# Reshaping a nanobody against a haloacid dehalogenase-like hydrolase

The target was a haloacid dehalogenase-like hydrolase from Negativicutes, possibly a single domain of it, and the binder was a 121-residue nanobody. Every structure and outcome here was computed, and none was measured in an assay.

Target sequence: SLYVYLFELNLRNLLYVIYPGVEALLKTIKETFKDDAEYAEYGIKVENYIVSTGFAETIRGTSLMPWIDGIWGCELLDGPDGNGGSVISEAVYTIDNTTKTRALFEINKGIGKVPDIDVNSQIEKSMRRVQFEHMIYIADGPSDIPAFSVVKQNGGLTFAIYPKGDYRAMQQVDQMRANGRVDMYGEADYTPDTTAYMWITDKIRQMGKQILADEKARICASASSVPKHLN

Starting nanobody: QVQLVESGGGLVQAGGSLRLSCAASGFTFEVWRMEWYRQAPGKEREGVASIRGDGHGTRYADSVKGRFTISRDNAKNTVYLQMNSLKPEDTAVYYCNVIEKATENLYLFYWGQGTQVTVSA

Predicted starting complex, target first:
Amino acid sequence: SLYVYLFELNLRNLLYVIYPGVEALLKTIKETFKDDAEYAEYGIKVENYIVSTGFAETIRGTSLMPWIDGIWGCELLDGPDGNGGSVISEAVYTIDNTTKTRALFEINKGIGKVPDIDVNSQIEKSMRRVQFEHMIYIADGPSDIPAFSVVKQNGGLTFAIYPKGDYRAMQQVDQMRANGRVDMYGEADYTPDTTAYMWITDKIRQMGKQILADEKARICASASSVPKHLN
Amino acid sequence: QVQLVESGGGLVQAGGSLRLSCAASGFTFEVWRMEWYRQAPGKEREGVASIRGDGHGTRYADSVKGRFTISRDNAKNTVYLQMNSLKPEDTAVYYCNVIEKATENLYLFYWGQGTQVTVSA
Repeated sequence: SLYVYLFELNLRNLLYVIYPGVEALLKTIKETFKDDAEYAEYGIKVENYIVSTGFAETIRGTSLMPWIDGIWGCELLDGPDGNGGSVISEAVYTIDNTTKTRALFEINKGIGKVPDIDVNSQIEKSMRRVQFEHMIYIADGPSDIPAFSVVKQNGGLTFAIYPKGDYRAMQQVDQMRANGRVDMYGEADYTPDTTAYMWITDKIRQMGKQILADEKARICASASSVPKHLN
Repeated sequence: QVQLVESGGGLVQAGGSLRLSCAASGFTFEVWRMEWYRQAPGKEREGVASIRGDGHGTRYADSVKGRFTISRDNAKNTVYLQMNSLKPEDTAVYYCNVIEKATENLYLFYWGQGTQVTVSA
């Protein structure tokens, strides 16, 4: 029975810093297109992923679970014998900058969603599951510079956060934006009417609209198999 | 590829019983912990019960202890929730959930579409 309470004891060690409004944001963006049959027709949806150094087991039982599609974290979820929490000392896999960039390519290629591939599989860019241009990467601190660079260089969007009251962190992310390393920054507060909430929700809507327009144009071009230069 | 399909919901009077089933496919069922969650109108989704892959190590929310029993049949790839002594407060959509390890570091979250349980006074 004591084993079950580990979720509550480990919340402070989660991969995410518990900032205001995280659940509200994840819910809002995941539900952005839920009531639009046209977006559903073209298979346009939001997927939320967590990439961090925390233990994946700590998310279990929290109000965040319905809004998360996947998590890259240290191995602690139940294995074959159901004692996963007790074996962490042996094979703890620490998330670092290399692992964060690997996760981005795993999302891009569809690892875990597309059968029989791994991150090293050669997949033509146009056939990859999630284009980098359709990614928004949200993180704090300079420790994420390589991941920010991968997303931004490949056409995706980047948002750097700093904790409320952290003057040094604010200076760092301000400089990152000034140097063109991220597209936007703001205080780590995701409640409605904050910079982060408004910017991220706005960009999700813009991306969805662009994806829909692109799919319509692609299908229209395919459907016009008759000669295009008739008189 | 991973699918979870809940069934067994319905309308029942207070004090009655229902048995929910969750048929699972597309993953190695006996390896992973299975959980039941529920969501009442206007409330956050909350955990109800969980069970380890080997059938041991059950856990229950305080509000359902002694009334609900989670079990699994690994030969049928099915997890069950036996709900006895039902109360109007148990009215909710009940969801089956699994977190599956897709790679050494990647865990993917899957939910069924849910089954409605309505308990009338």

Residues are numbered sequentially along each chain, without an antibody numbering scheme.

In the starting model, the nanobody's CDR3 lay along a target strand, with Asn105, Tyr107 and Phe109 forming backbone hydrogen bonds to target Gly73, Ile71 and Asp69, respectively. The binder's Tyr37, Arg45 and Trp111 covered a loop containing target Gly61, Met65 and Pro66. Salt bridges joined binder Arg33 to target Asp78, binder Glu35 to target Arg60, and binder Lys101 to target Glu75.

Each round applied swaps to the working design, the best so far. Swaps always name binder residues, and because they came in groups, their individual effects remain uncertain.

## Round 1: R52Y + E104K + F109Y

The binder's Arg52 hydrogen-bonded to the backbone of target Asp81 and Gly82, Glu104 had no steady partner, and Phe109 nestled among target Ile59, Met65, Ile68 and Ile71. The variant was expected to be a much weaker binder, and no reliable pose emerged. A tyrosine hydroxyl may be costly in such greasy surroundings, though either other swap could have contributed.

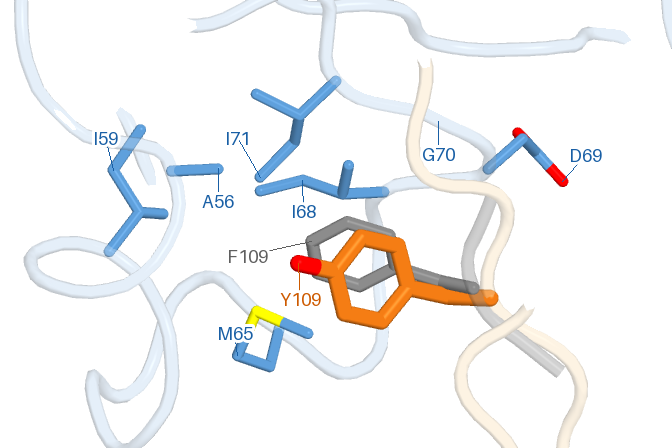
F109Y near target Ile59, Met65, Ile68 and Ile71, with the old side chain gray, the new one orange and target residues blue. Only one of the repeated predictions is pictured each time, with dashes for its possible hydrogen bonds; the description keeps to bonds found in a majority of the models.

## Round 2: I99L + L108I

In CDR3, Ile99 rested on target Arg60 and Met65, and Leu108 on target Gly112 and Lys113. The pair was predicted to be strongly deleterious, leaving the binder's placement uncertain. Both swaps only moved a side-chain branch, so shape may matter here as well as hydrophobicity.

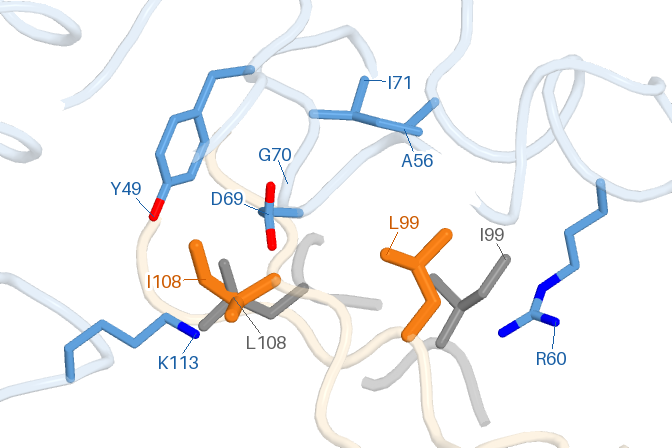
I99L and L108I with target Arg60, Ile71 and Lys113.

## Round 3: Y107D + F109R

Besides pairing with the target's backbone, binder Tyr107 touched target Ala56, while Phe109 occupied the hydrophobic patch around target Met65. These swaps were predicted to destabilize the complex severely, and the model found no convincing arrangement. Charged groups shed water reluctantly and were probably poor substitutes for packed rings.

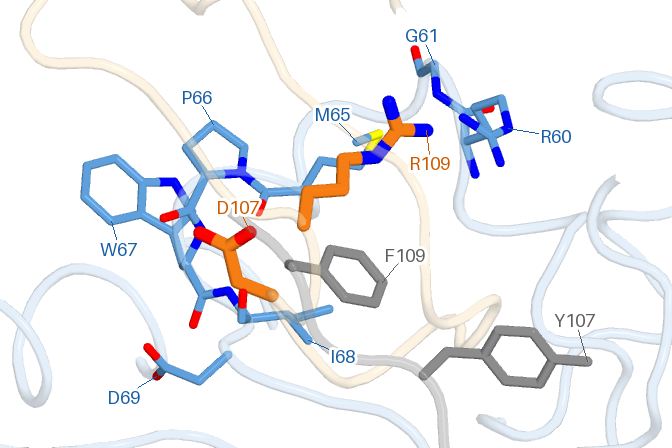
Y107D and F109R laid onto the earlier pose, near target Arg60, Met65 and Ile68.

## Round 4: R52L + L106I

The binder's Arg52 reached the target loop at Gly82, and Leu106 leaned on target Trp72. A weaker binder was expected from this pair. Leu52 touched target Asn83 and Ile106 added target Glu106 and Ile111, but the hydrogen bonds from position 52 vanished, as did that from binder Tyr37 to target Gly61. Those losses may have outweighed the new packing and a salt bridge from binder Arg33 to target Glu57.

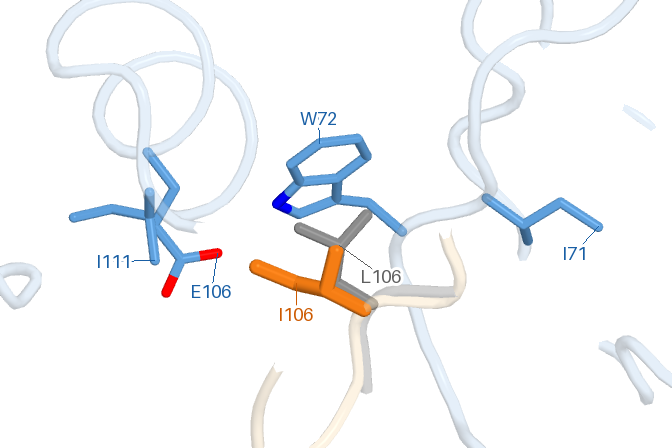
L106I beside target Ile71, Trp72, Glu106 and Ile111.

## Round 5: E30P + G53S + N105R

Neither Glu30 nor Gly53 of the binder made lasting contact, and Asn105 held target Gly73 through its backbone. The combination was predicted to be neutral, so the starting design stayed. In a shifted pose, Arg105 kept that bond, packed on target Trp72 and hydrogen-bonded to target Tyr93. It also approached target Arg102, and this repulsion, with some packing lost elsewhere, may have cancelled the gains.

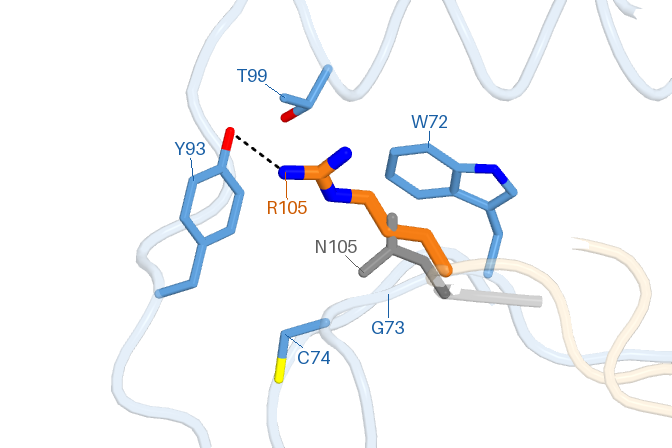
N105R with target Trp72, Gly73 and Tyr93.

## Round 6: V31Y + I99D + E104R

The binder's Val31 grazed target Pro80, Ile99 lay against target Arg60 and Met65, and Glu104 was free. The prediction was strongly deleterious, with no dependable pose. Aspartate might seem a partner for arginine, but it probably could not replace isoleucine's packing beside a methionine.

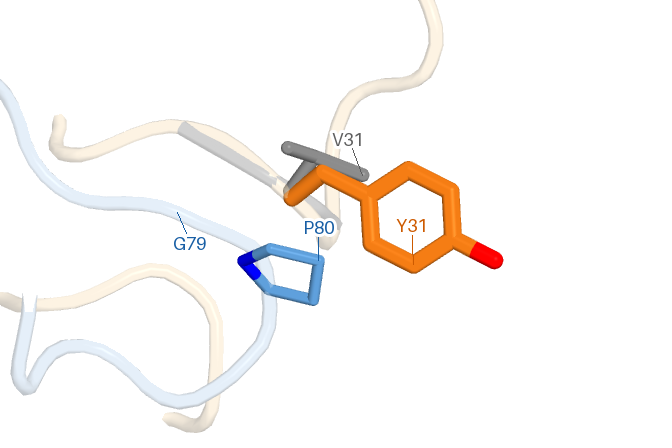
V31Y laid onto the earlier pose, near target Gly79 and Pro80.

## Round 7: N97Y + K101P

Binder Asn97 only brushed target Arg60 and Met65, whereas Lys101 formed the salt bridge with target Glu75. This variant was expected to be a far weaker binder and could not be placed with confidence. Proline removed the charge and may have bent CDR3, while tyrosine may have crowded the interface.

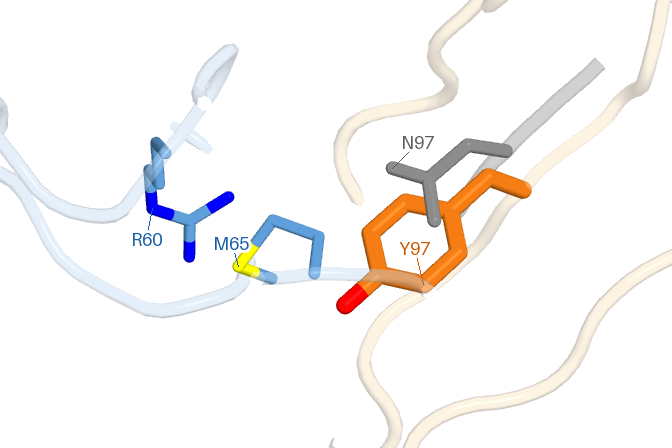
N97Y next to target Arg60 and Met65.

## Round 8: N105Y + L106F

The binder's Asn105 offered only its backbone bond to target Gly73, and Leu106 touched only target Trp72. The two aromatic swaps were predicted to stabilize the complex, and the variant became the working design.

Tyr105 kept the backbone bond and packed on target Trp72 and Ile95. Phe106 spread across target Tyr49, Ile71, Trp72, Glu106 and Ile107. Binder Thr103 and Tyr110 gained hydrogen bonds to target Glu106 and Gly112, respectively, although Phe109 lost target Ile59. The larger rings probably covered hydrophobic surface that had been underused.

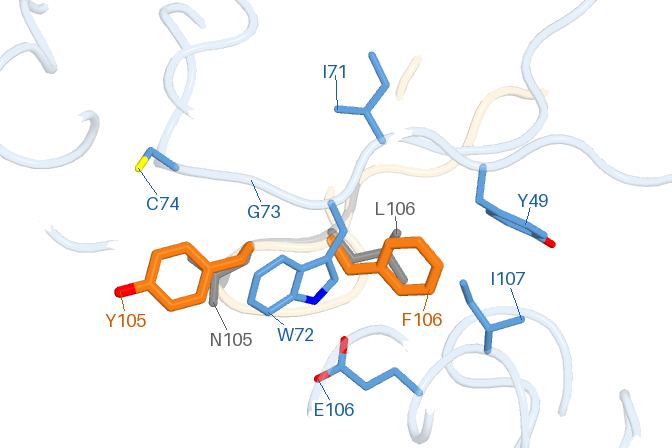
N105Y and L106F among target Tyr49, Ile71, Trp72 and Ile107.

## Round 9: G47S + F106T + Y110I

Framework Gly47 skimmed target Gly61, the newly installed Phe106 sat beside target Trp72, and binder Tyr110 bonded to the backbone of target Gly112. The set was predicted to be highly deleterious and gave no trustworthy pose. Threonine was probably too small and polar to stand in for the ring, and isoleucine has no side-chain group for hydrogen bonding.

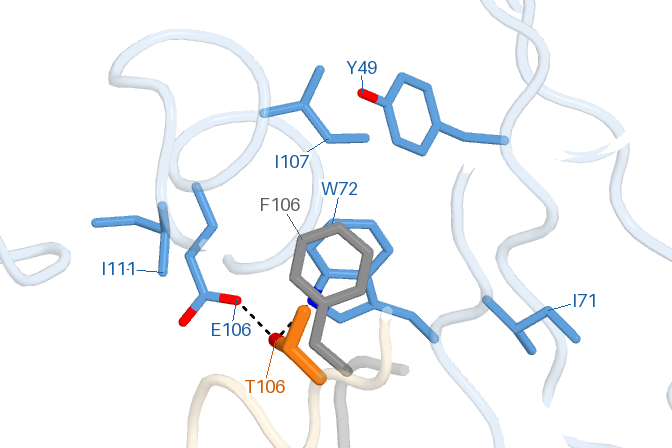
F106T with target Tyr49, Ile71, Trp72 and Ile107.

## Round 10: E100Q + Y107F

Binder Glu100 had no regular contact, while Tyr107 now packed on target Leu76 and hydrogen-bonded to its backbone. The result was expected to be a weaker binder. Phe107 still paired with target Ile71 and touched target Ala56 and Glu75, but lost Leu76. The missing hydroxyl may have mattered, or Gln100, still without a partner, may have altered the loop.

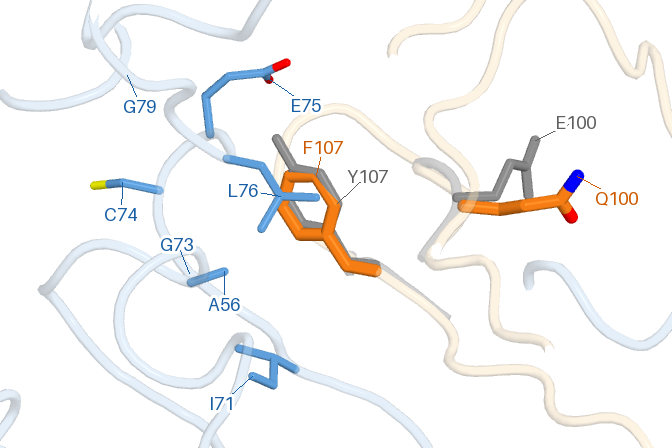
Y107F and E100Q with target Ala56, Ile71, Glu75 and Leu76.

## Round 11: Y105G + Y107A + Y110R

These binder tyrosines engaged target Trp72 and Ile95 (Tyr105), Ile71 and Leu76 (Tyr107), and Gly112 (Tyr110). Replacing them was predicted to destabilize the complex greatly, and no clear pose remained. Glycine and alanine can still make backbone bonds, which suggests that strand pairing needed support from side chains.

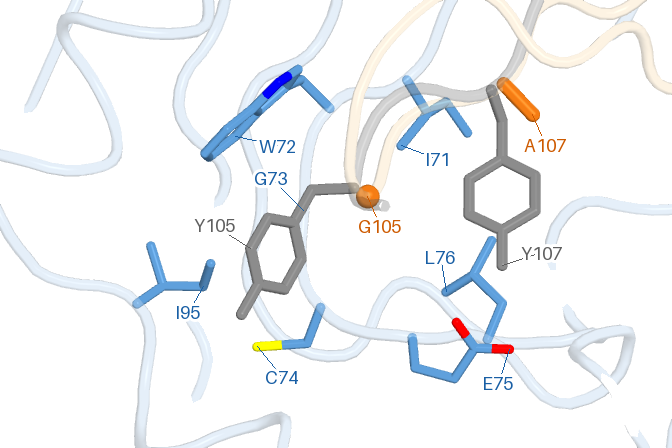
Y105G and Y107A laid onto the earlier pose, near target Ile71, Trp72, Leu76 and Ile95.

## Round 12: D54T + Y110V

In the working design, Asp54 touched target Asn83 and Tyr110 bonded to target Gly112. The swaps were predicted to be deleterious. Neither new residue kept a steady contact, and binder Tyr105 slipped off target Ile95. Phe109 regained target Ile59, apparently too little to compensate.

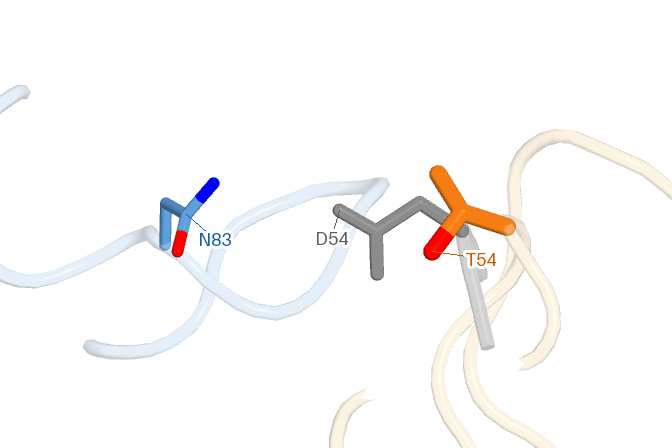
D54T near target Asn83.

## Round 13: F106Y + F109L

The binder's Phe106 and Phe109 packed on the patches around target Trp72 and Met65, respectively, and both touched target Ile71. Exchanging them was expected to give a weaker binder. Leu109 retained its predecessor's partners, but Tyr106 traded target Ile71 and Ile107 for Ile111, and binder Tyr107 lost its bond to target Leu76. The added hydroxyl may have displaced the ring, or leucine may have filled its site less fully.

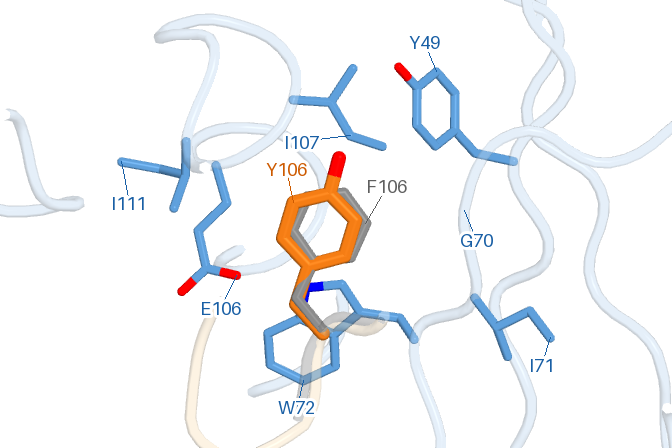
F106Y among target Tyr49, Ile71, Trp72, Ile107 and Ile111.

## Round 14: F106D + Y107D + F109D

Binder Phe106, Tyr107 and Phe109 all met the target strand at Ile71. With aspartate at each, the variant was expected to be a much weaker binder, and its position was unresolved. It likely suffered both from lost packing and from negative charge near target Asp69, Glu75 and Glu106.

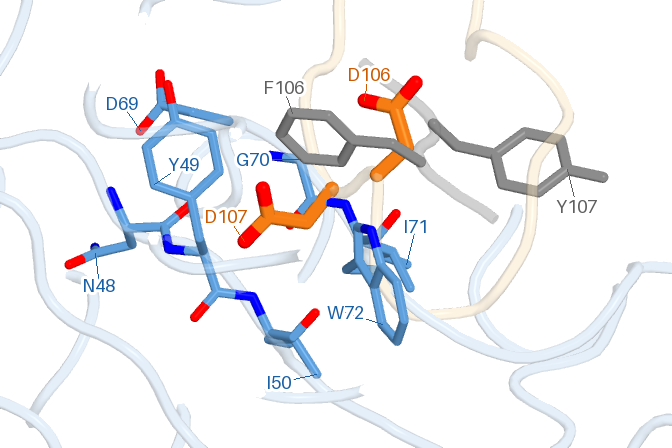
F106D and Y107D laid onto the earlier pose, near target Tyr49, Asp69, Ile71 and Trp72.

## Round 15: Y105F + F106R

The binder's Tyr105 and Phe106 both pressed on target Trp72. This pair was predicted to be severely deleterious, without a credible pose. Arginine among the target's isoleucines was the likelier cause, since Y105F removed only a hydroxyl.

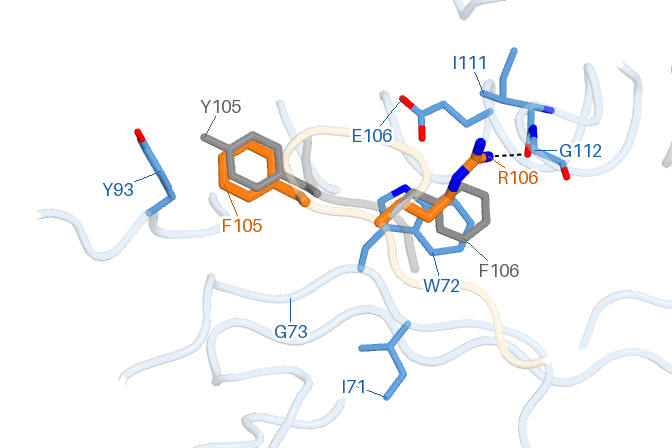
Y105F and F106R with target Ile71, Trp72, Tyr93 and Glu106.

## Round 16: R52Q + D54L + F109Y

Binder Arg52 and Asp54 both contacted target Asn83, the arginine through a hydrogen bond, while Phe109 sat by target Met65 and Ile68. The swaps were predicted to destabilize the complex sharply. The pose shifted, Gln52 moved to target Asp78, and Leu54 made no steady contact. Tyr109 hydrogen-bonded to target Glu75, but binder Tyr107 lost target Leu76 and Ile99 lost target Met65. Satisfying the hydroxyl may have disturbed its neighbors, although both rounds containing F109Y also replaced Arg52.

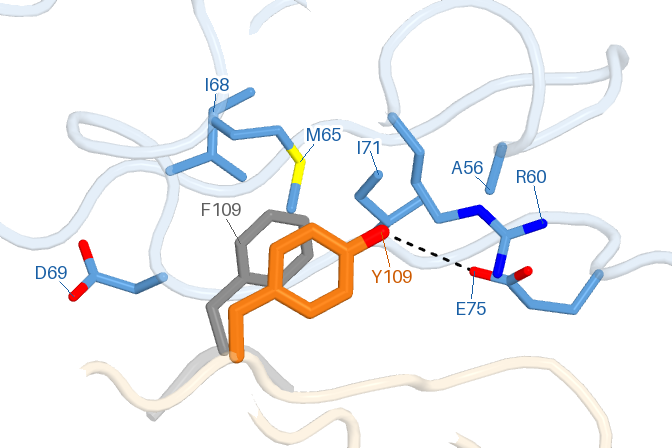
F109Y with target Met65, Ile68, Ile71 and Glu75.

## Round 17: F29G + T103S + Y107F

Binder Phe29 had no stable contact, Thr103 packed on and bonded to target Glu106, and Tyr107 held target Ile71 and Leu76. The combination was predicted to be beneficial and became the working design.

Ser103 kept its hydrogen bond, and Phe107 kept the backbone pairing while packing on target Glu75. Gly29 made no steady contact, but binder Thr28 now reached target Gly112 and Pro115, and Trp32 reached target Leu77. Binder Tyr110 lost its bond to Gly112, and Ile99 and Phe109 lost some packing. Glycine may have let CDR1 settle closer. Since Y107F also appeared in round 10's deleterious pair, its effect may depend on context.

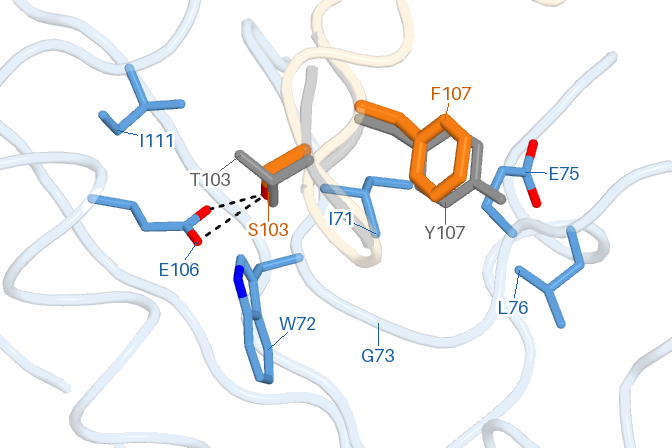
Y107F and T103S with target Ile71, Glu75, Leu76 and Glu106.

## The final design

The best design carried F29G + T103S + N105Y + L106F + Y107F. It was expected to be a stronger binder than the start, with moderate confidence in its modelled interface.

Final nanobody: QVQLVESGGGLVQAGGSLRLSCAASGFTGEVWRMEWYRQAPGKEREGVASIRGDGHGTRYADSVKGRFTISRDNAKNTVYLQMNSLKPEDTAVYYCNVIEKASEYFFLFYWGQGTQVTVSA

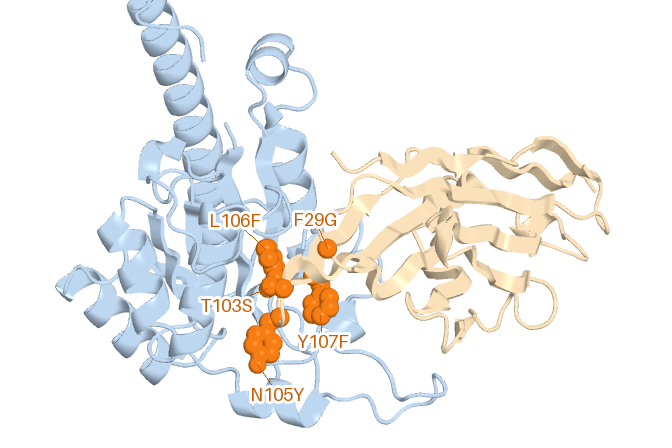
The final complex, with the target pale blue, the binder pale orange and side chains that differ from the start as orange spheres.

## What this target wants

The predictions favored a CDR3 whose positions 105, 107 and 109 paired with the target's backbone at Gly73, Ile71 and Asp69, supported by large side chains. Phenylalanine was preferred at binder position 106, beside target Tyr49 and Trp72, and at 109, against target Met65 and Ile68. Position 107 accepted tyrosine or phenylalanine, depending on accompanying swaps. Position 105 did best with tyrosine but tolerated arginine.

Around this core, the favored design had a small hydroxyl-bearing residue at 103 for target Glu106, and CDR1 contacts from Thr28 and Trp32. It retained binder Tyr37 and Trp111 over target Met65, and salt bridges to target Arg60 and Asp78, though those positions went untested.

The predictions disfavored every variant with a charge at binder position 99, 106, 107 or 109, a tyrosine at 106 or 109, or a very small residue in place of a CDR3 ring. Variants replacing Arg52, Ile99, Lys101, Leu108 or Tyr110 also fared worse, always alongside other swaps, so even conservative changes there call for caution.